Exposed helices pose an awkward chemical problem for a binder: their hydrophobic side chains lie among charged and polar ones, and covering one kind means accommodating the other. The site here, on a hemerythrin-like metal-binding protein from Cyanophyceae, was such a surface, with aromatic and aliphatic residues among arginines, histidines and acids. The binder was a 73-residue helical minibinder.

Target sequence: MTTTLTNPIACWQEKYLTGNLQVDRQHQQIFEIVNALHEAVVARESIYRLQELLEYLATHTIEHFQSEESLMMAVDYPDYDRHKQNHDRLLSVVDSLLLQIHDCHTVTITTDITQFLTDWLTHHIKGEDRKMIHFLQNRAYSALCSNPN

Starting binder: MSEKEELIERLKEEKDAYSKELSEALGMPGATVDEMYRYFMESDESGDAFFRGAPDAMQLKIIEELIEVLENQ

Predicted complex (target, then binder):
Amino acid sequence: MTTTLTNPIACWQEKYLTGNLQVDRQHQQIFEIVNALHEAVVARESIYRLQELLEYLATHTIEHFQSEESLMMAVDYPDYDRHKQNHDRLLSVVDSLLLQIHDCHTVTITTDITQFLTDWLTHHIKGEDRKMIHFLQNRAYSALCSNPN
Amino acid sequence: MSEKEELIERLKEEKDAYSKELSEALGMPGATVDEMYRYFMESDESGDAFFRGAPDAMQLKIIEELIEVLENQ
Repeated sequence: MTTTLTNPIACWQEKYLTGNLQVDRQHQQIFEIVNALHEAVVARESIYRLQELLEYLATHTIEHFQSEESLMMAVDYPDYDRHKQNHDRLLSVVDSLLLQIHDCHTVTITTDITQFLTDWLTHHIKGEDRKMIHFLQNRAYSALCSNPN
Repeated sequence: MSEKEELIERLKEEKDAYSKELSEALGMPGATVDEMYRYFMESDESGDAFFRGAPDAMQLKIIEELIEVLENQ
């Protein structure tokens, strides 16, 4: 039986672009991983494959959130604590899925979980990340105008 | 008590404590995990309620599913 990707759960759209190249690339990469995880769930692939994808998701999400947190710290972003707290809450969900695999050698990842990841990331990008990038751009513009050298 | 039974008991205690804390924080005192999870799934919210409560409700749902799987092994 041939499996064809016809409608990815995490459909990247141009309107999700923040205007920061690194952040936008990282967002797109995470969408690709969520799509791969979703397809593995739908196809009822092995626990080994699901574990591999979850670890890949965790690694890239941690790296991405650390990149954003570093940007925010570099400019004394006023909403840093709330933004980081939301990052930590998402990572707690991912860690719970990995706990199932590591401690219990089983996993019950459902399409509800991959839909949650998609919805969370989409809302986070459109709201929290866009606001952060807009602040960064305004600070850079102000610095250029104040110190034209 | 086996290591598995100890893990199950620890998960249940964590779930109960966390569920109580979450339901009170969401303004849904006495709500079950399923009720809080459905609030998330039926909500098209962004901002504080979504980011504060939705991940925690999903976390509780995941813990409940893990407990069920472990009990049925």

Nothing here was measured; every structure and every effect on binding was computed. The binder initially laid its third helix along the site, from Asp48 near the target's Arg82 to Val69 near the target's Thr108. A script chose the edits, making each mutant from the best design so far.

## Mutant 1: position 59

Set against the starting design, the p.Gln59Lys mutant was predicted to bind far better. In the binder's third helix, Gln59 had hydrogen-bonded to the target's Ser92 and Ser96. Lysine kept the Ser92 bond and lay against both serines and Val93, probably because its long hydrocarbon stem could cover surface while its tip stayed polar. The binder's Leu7 and Ile62 also gained contact with the target's Cys104 and Ile113, respectively. The edit was carried forward.

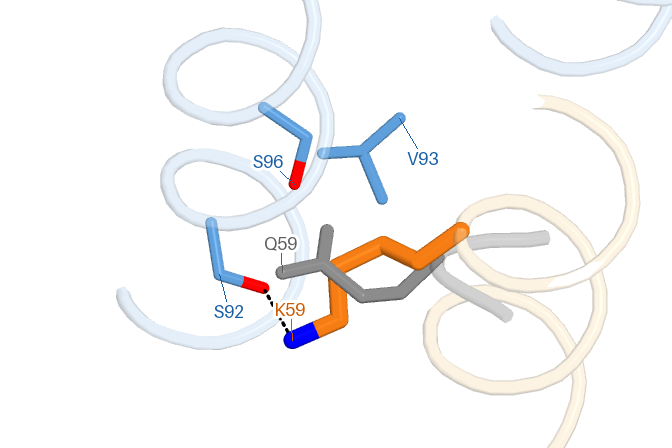
The p.Gln59Lys edit beside target Ser92, Val93 and Ser96, with the old side chain gray, the new one orange and target residues blue. Each close-up shows one of several predicted models, with close polar atoms joined by dashes; the text follows the consensus of the predictions, so the two can differ.

## Mutant 2: position 44

The binder with p.Asp44Met was expected to bind far less avidly than the best design so far. Asp44, in a binder loop, had made no lasting target contact, yet the mutant could not be placed reliably on the target. The contacts did not explain this, though aspartate may have helped shape the loop.

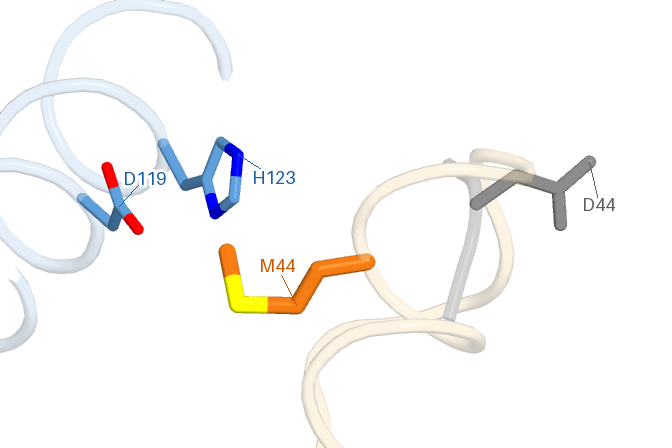
The p.Asp44Met mutant laid onto the earlier pose, with target Asp119 and His123.

## Mutant 3: positions 7 and 54

Here p.Leu7Ser/p.Ala54Trp sharply lowered predicted binding. In the binder's first helix, Ser7 gave up leucine's contact with the target's Cys104 and only grazed Asp103. In the third, Ala54 had brushed the target's Phe116, whereas tryptophan pressed against Phe116 and Asp119. Meanwhile the binder's Met41 lost the target's Asp119, and its Phe50 lost Trp120 and His123. The bulky ring may have displaced these neighbors, but neither edit was tested alone.

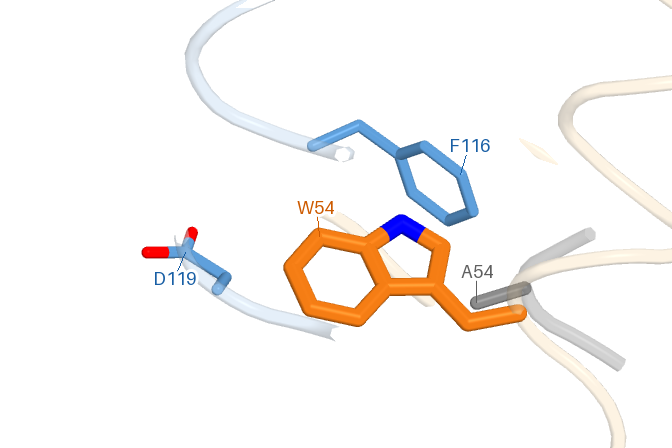
The p.Ala54Trp edit with target Phe116 and Asp119.

## Mutant 4: position 51

For p.Phe51Asp, the predicted binding outlook was negative. Early in the binder's third helix, Phe51 had nestled among the target's Asn86, Trp120, His123, His124 and Glu128. Aspartate kept Asn86 and hydrogen-bonded to His123, but abandoned Trp120 and His124 and brought its negative charge near Glu128. A hydrogen bond was apparently poor compensation for a well-seated ring.

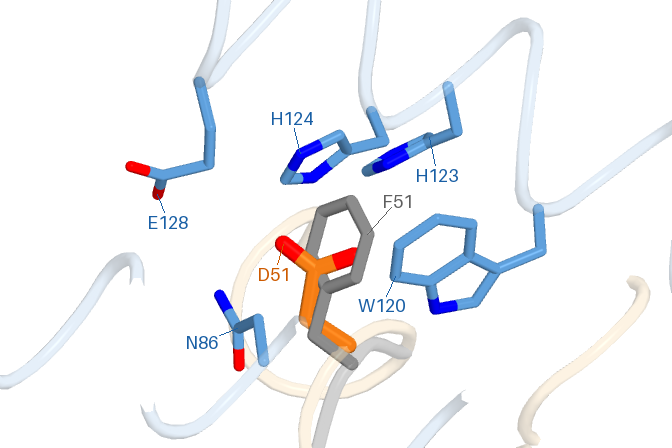
The p.Phe51Asp edit among target Asn86, Trp120, His123, His124 and Glu128.

## Mutant 5: position 7

The p.Leu7Lys mutant was about level with the best design so far in predicted binding. Like the binder's leucine, lysine rested against the target's Cys104, and it added a hydrogen bond to the backbone of Asp103. Such a bond at the rim may be worth little, since water competes for it. Leu7 stayed.

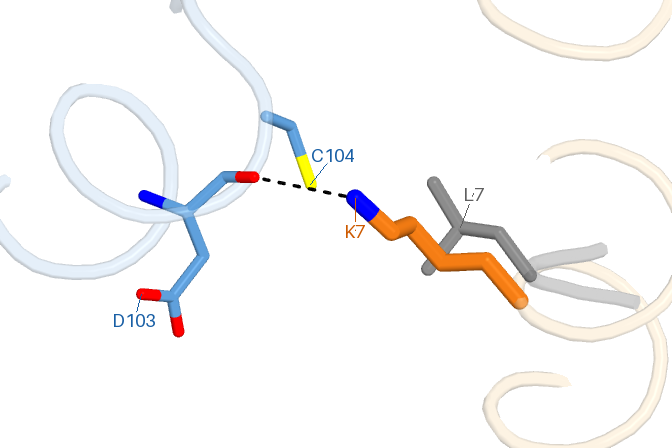
The p.Leu7Lys edit with target Asp103 and Cys104.

## Mutant 6: position 41

With p.Met41Asp, the binder was expected to hold the target much more weakly. Met41, in the binder's second helix, had leaned on the target's Asp119, so the edit set acid beside acid. Repulsion may have shifted the binder: its Phe50 and Ala54 gained contact with the target's Phe116, while at the far end its Leu7 and Val69 lost Cys104 and Thr108, respectively.

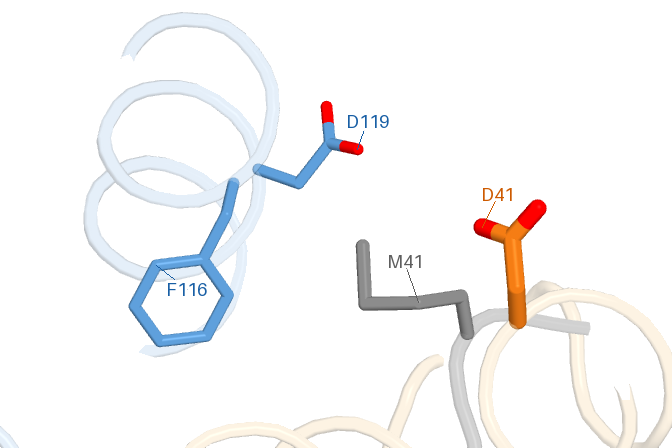
The p.Met41Asp edit with target Phe116 and Asp119.

## Mutant 7: positions 48 and 58

Together, p.Asp48Tyr/p.Met58Trp cut predicted binding severely. The binder's Asp48 had formed a salt bridge with the target's Arg82, and its Met58 had covered Ile113 and Phe116. The mutant gave no trustworthy arrangement on the target. Losing the charge pair, crowding the hydrophobic patch, or both could have been responsible.

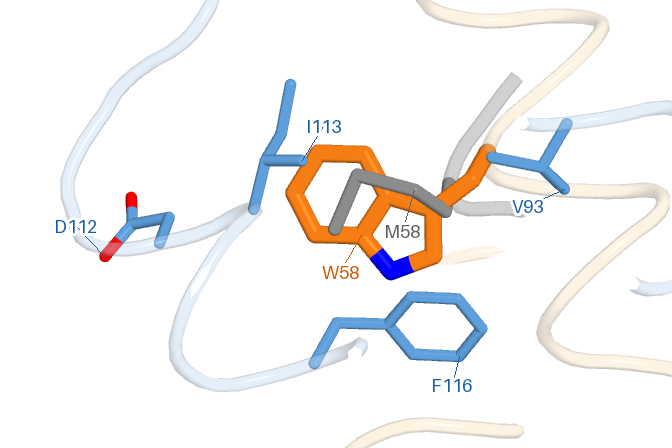
The p.Met58Trp edit with target Val93, Asp112, Ile113 and Phe116.

## Mutant 8: positions 65 and 69

For p.Glu65Tyr/p.Val69Glu, the predicted outlook was positive. Late in the binder's third helix, Glu65 had sat near the like-charged Asp112 of the target. Tyrosine hydrogen-bonded to that acid and spread its ring over Thr108, Thr110 and Ile113. The binder's Val69 had rested on Thr108, while Glu69 only skimmed Thr106 and Thr108. The contacts suggested that tyrosine drove the gain, but no mutant isolated it. Both edits were carried forward.

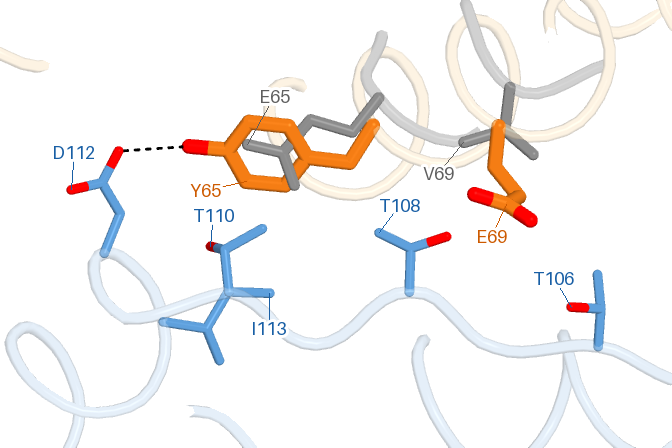
The p.Glu65Tyr/p.Val69Glu edits with target Thr106, Thr108, Thr110, Asp112 and Ile113.

## Mutant 9: position 51

Tested on the updated design, p.Phe51Asp gave weaker predicted binding. The binder's aspartate hydrogen-bonded to the target's Asn86 and His123, but again forfeited the ring's contacts with Trp120 and His124 and approached Glu128. The binder's Arg52 also slipped off the target's Arg89, and its Glu45 lost a hydrogen bond to His123. Even with more polar bonding, an acid seemed ill suited here.

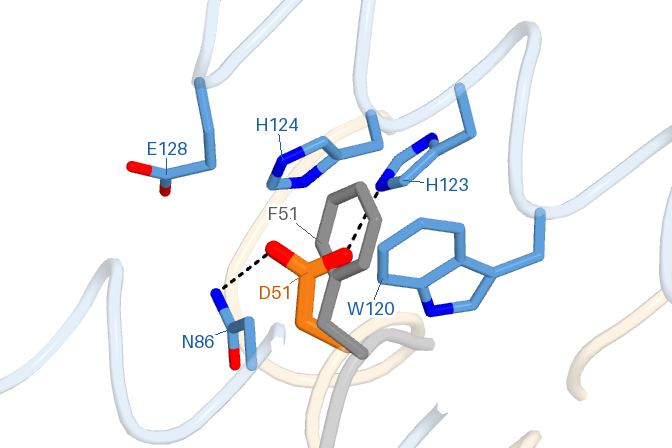
The p.Phe51Asp edit with target Asn86, Trp120, His123, His124 and Glu128.

## Mutant 10: position 7

The updated binder with p.Leu7Lys was expected to bind about as avidly as the best design so far. Lysine preserved leucine's contact with the target's Cys104, this time without the backbone hydrogen bond. The similar outcome suggested that the bond had mattered little, and Leu7 was retained.

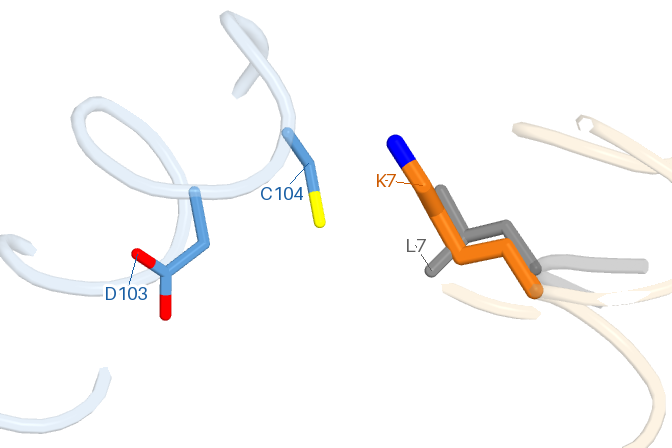
The p.Leu7Lys edit near target Asp103 and Cys104.

## Mutant 11: position 37

Here p.Tyr37Ile lowered predicted binding. From the binder's second helix, Tyr37 had reached the target's Phe116. The shorter isoleucine found no consistent partner, and the binder's Glu45 lost its hold on the target's His123. Spanning the gap from this helix probably required the longer side chain.

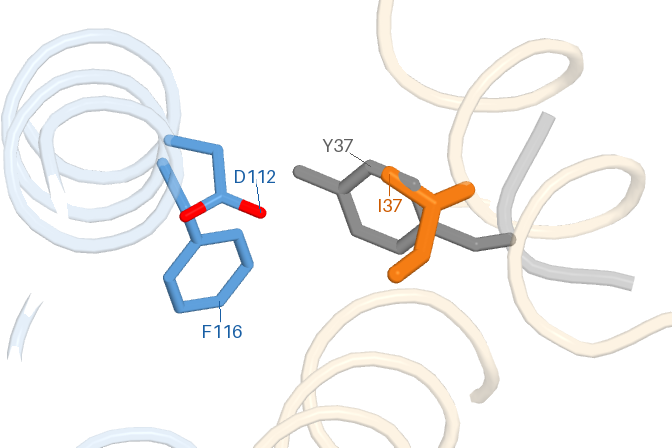
The p.Tyr37Ile edit with target Asp112 and Phe116.

## Mutant 12: position 58

For p.Met58Ile, the predicted outlook was strongly negative. The binder's methionine had bridged the target's Ile113 and Phe116, but isoleucine touched only Phe116. The binder's Met41 also lost Phe116, and its Glu45 lost His123. Both side chains are hydrophobic, so methionine's length and flexibility were the likely difference.

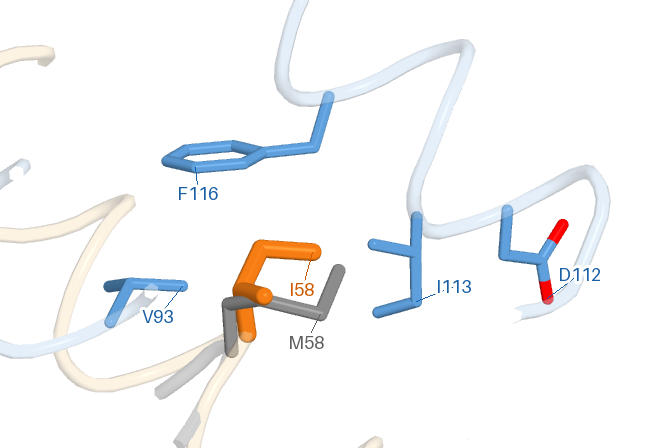
The p.Met58Ile edit with target Val93, Asp112, Ile113 and Phe116.

## Mutant 13: position 69

The p.Glu69Pro mutant was computed to bind less well than the best design so far. The binder's glutamate had only grazed the target's Thr106 and Thr108, and proline still grazed Thr108, so contacts explained little. Proline lacks the backbone amide hydrogen that a helix uses, and may have disturbed the end of the third helix.

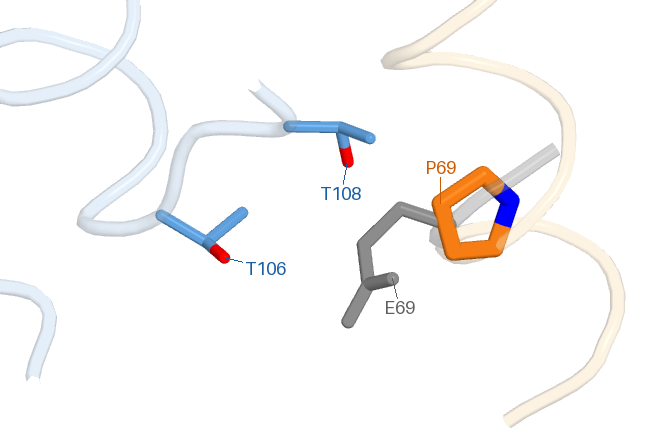
The p.Glu69Pro edit with target Thr106 and Thr108.

## Mutant 14: position 52

The binder with p.Arg52Leu was expected to bind more avidly than the best design so far. In the binder's third helix, Arg52 had touched the target's Arg89 while holding a positive charge near both Arg82 and Arg89. Leucine fitted against Gln85, Asn86 and Arg89, with a backbone hydrogen bond to Arg89. Relief of repulsion plausibly contributed, and the edit was carried forward.

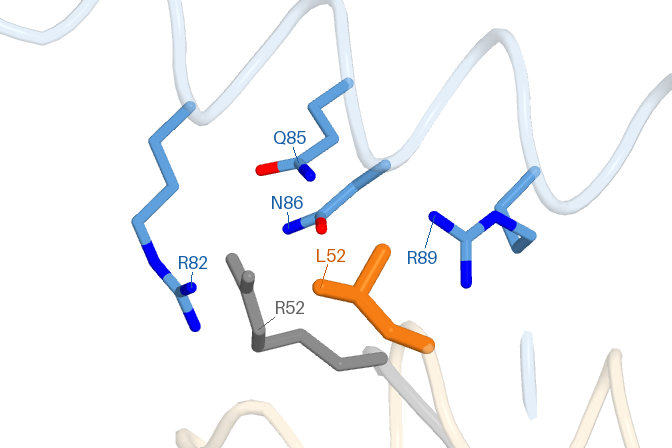
The p.Arg52Leu edit with target Arg82, Gln85, Asn86 and Arg89.

## Mutant 15: position 41

Here p.Met41Tyr reduced predicted binding. The binder's Met41 by then touched both Phe116 and Asp119 of the target. Tyrosine lay against Asp119 and hydrogen-bonded to it but lost Phe116, and the binder's Phe51 lost the target's Glu128. Since aspartate had also fared badly, this position seemed to prefer a pliable, nonpolar chain.

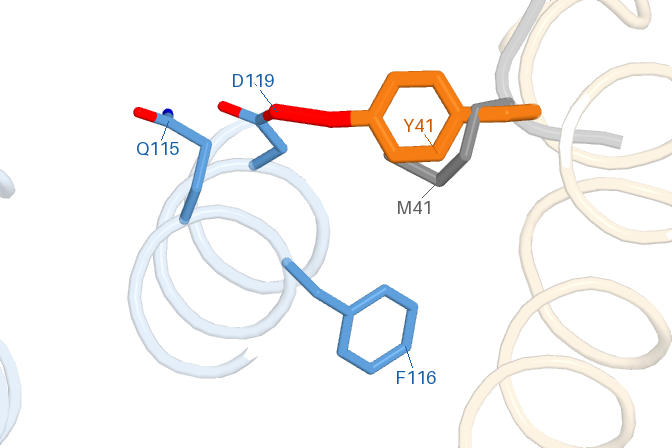
The p.Met41Tyr edit with target Gln115, Phe116 and Asp119.

## Mutant 16: position 52

For p.Leu52Gln, the predicted outlook was neutral. The binder's glutamine lost leucine's contact with the target's Gln85, but hydrogen-bonded to Asn86 and stayed against Arg89. With polar and nonpolar residues performing alike, the earlier gain probably came from removing arginine's charge. Leu52 stayed.

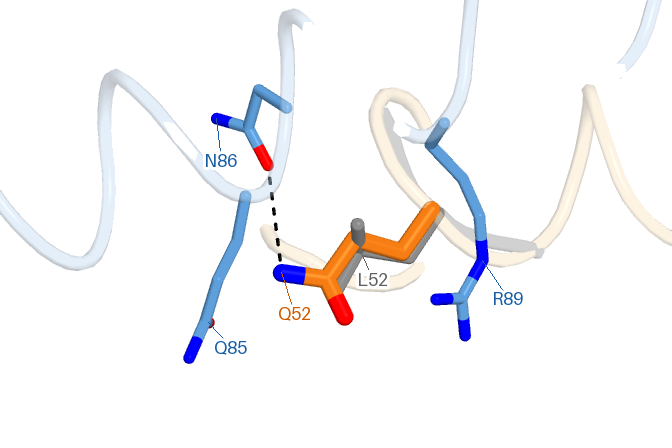
The p.Leu52Gln edit with target Gln85, Asn86 and Arg89.

## Mutant 17: position 7

The p.Leu7Arg mutant was indistinguishable from the best design so far in predicted binding. The binder's arginine lay against the target's Cys104, as leucine and lysine had. A stretch of hydrocarbon seemed sufficient here, whether or not it ended in a charge, and the edit was not kept.

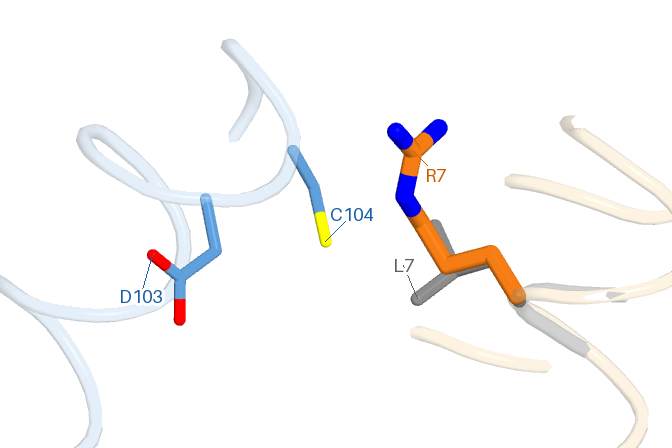
The p.Leu7Arg edit with target Asp103 and Cys104.

## Mutant 18: position 58

With p.Met58Ser, the binder was expected to bind far less avidly, and no dependable model of the complex emerged. Small, polar serine presumably could not cover the target's Ile113 and Phe116 as the binder's methionine had. This agreed with the isoleucine result in pointing to a need for nonpolar reach.

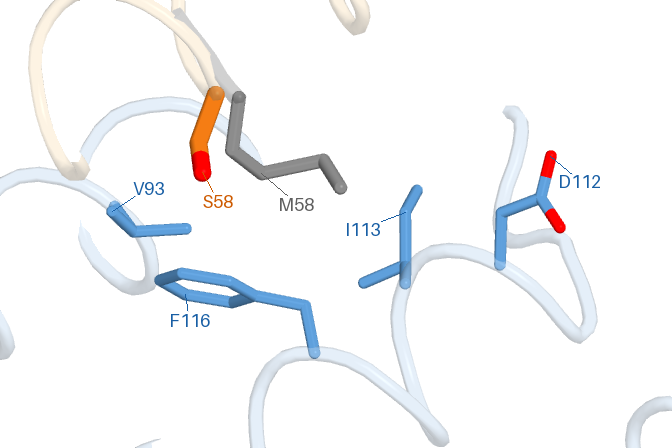
The p.Met58Ser mutant laid onto the earlier pose, with target Val93, Asp112, Ile113 and Phe116.

## The final design

The best design overall was mutant 14, carrying p.Arg52Leu/p.Gln59Lys/p.Glu65Tyr/p.Val69Glu. It was predicted to bind far better than the start, with a confidently modelled interface.

Final binder: MSEKEELIERLKEEKDAYSKELSEALGMPGATVDEMYRYFMESDESGDAFFLGAPDAMKLKIIEYLIEELENQ

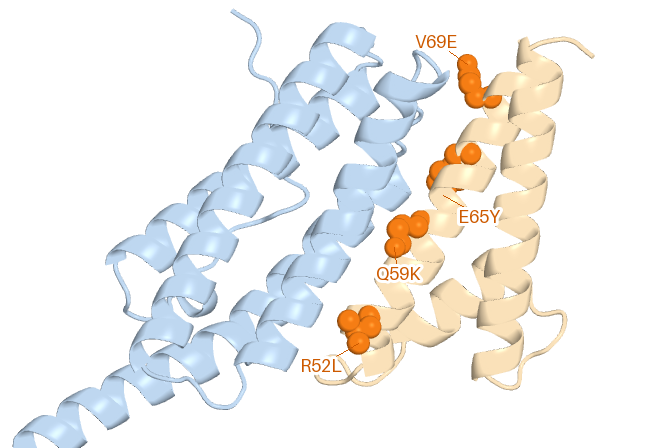
The whole final complex, with the target pale blue, the binder pale orange and side chains that differ from the start as orange spheres.

The predictions favored a nonpolar core with particular shapes: the binder's Phe51 against the target's Trp120 and histidines, Met58 across Ile113 and Phe116, and Tyr37 and Met41 converging on Phe116. Around it, they favored side chains with both a hydrocarbon surface and a polar tip: Lys59 over the target's Ser92, Val93 and Ser96, and probably Tyr65 beside Asp112 and Ile113. Binder position 52 did best uncharged, while position 7 accepted leucine, lysine or arginine. The binder's Asp48 and Asp56 paired with the target's Arg82 and Arg89, though neither was tested alone.

The predictions disfavored acids facing the target's Asp119 or Glu128, and a positive charge beside its arginines. They also argued against shortening binder residue 37 or 58, putting proline at 69, or swapping the loop's Asp44 for methionine. In the core, new hydrogen bonds did not make up for lost nonpolar contact.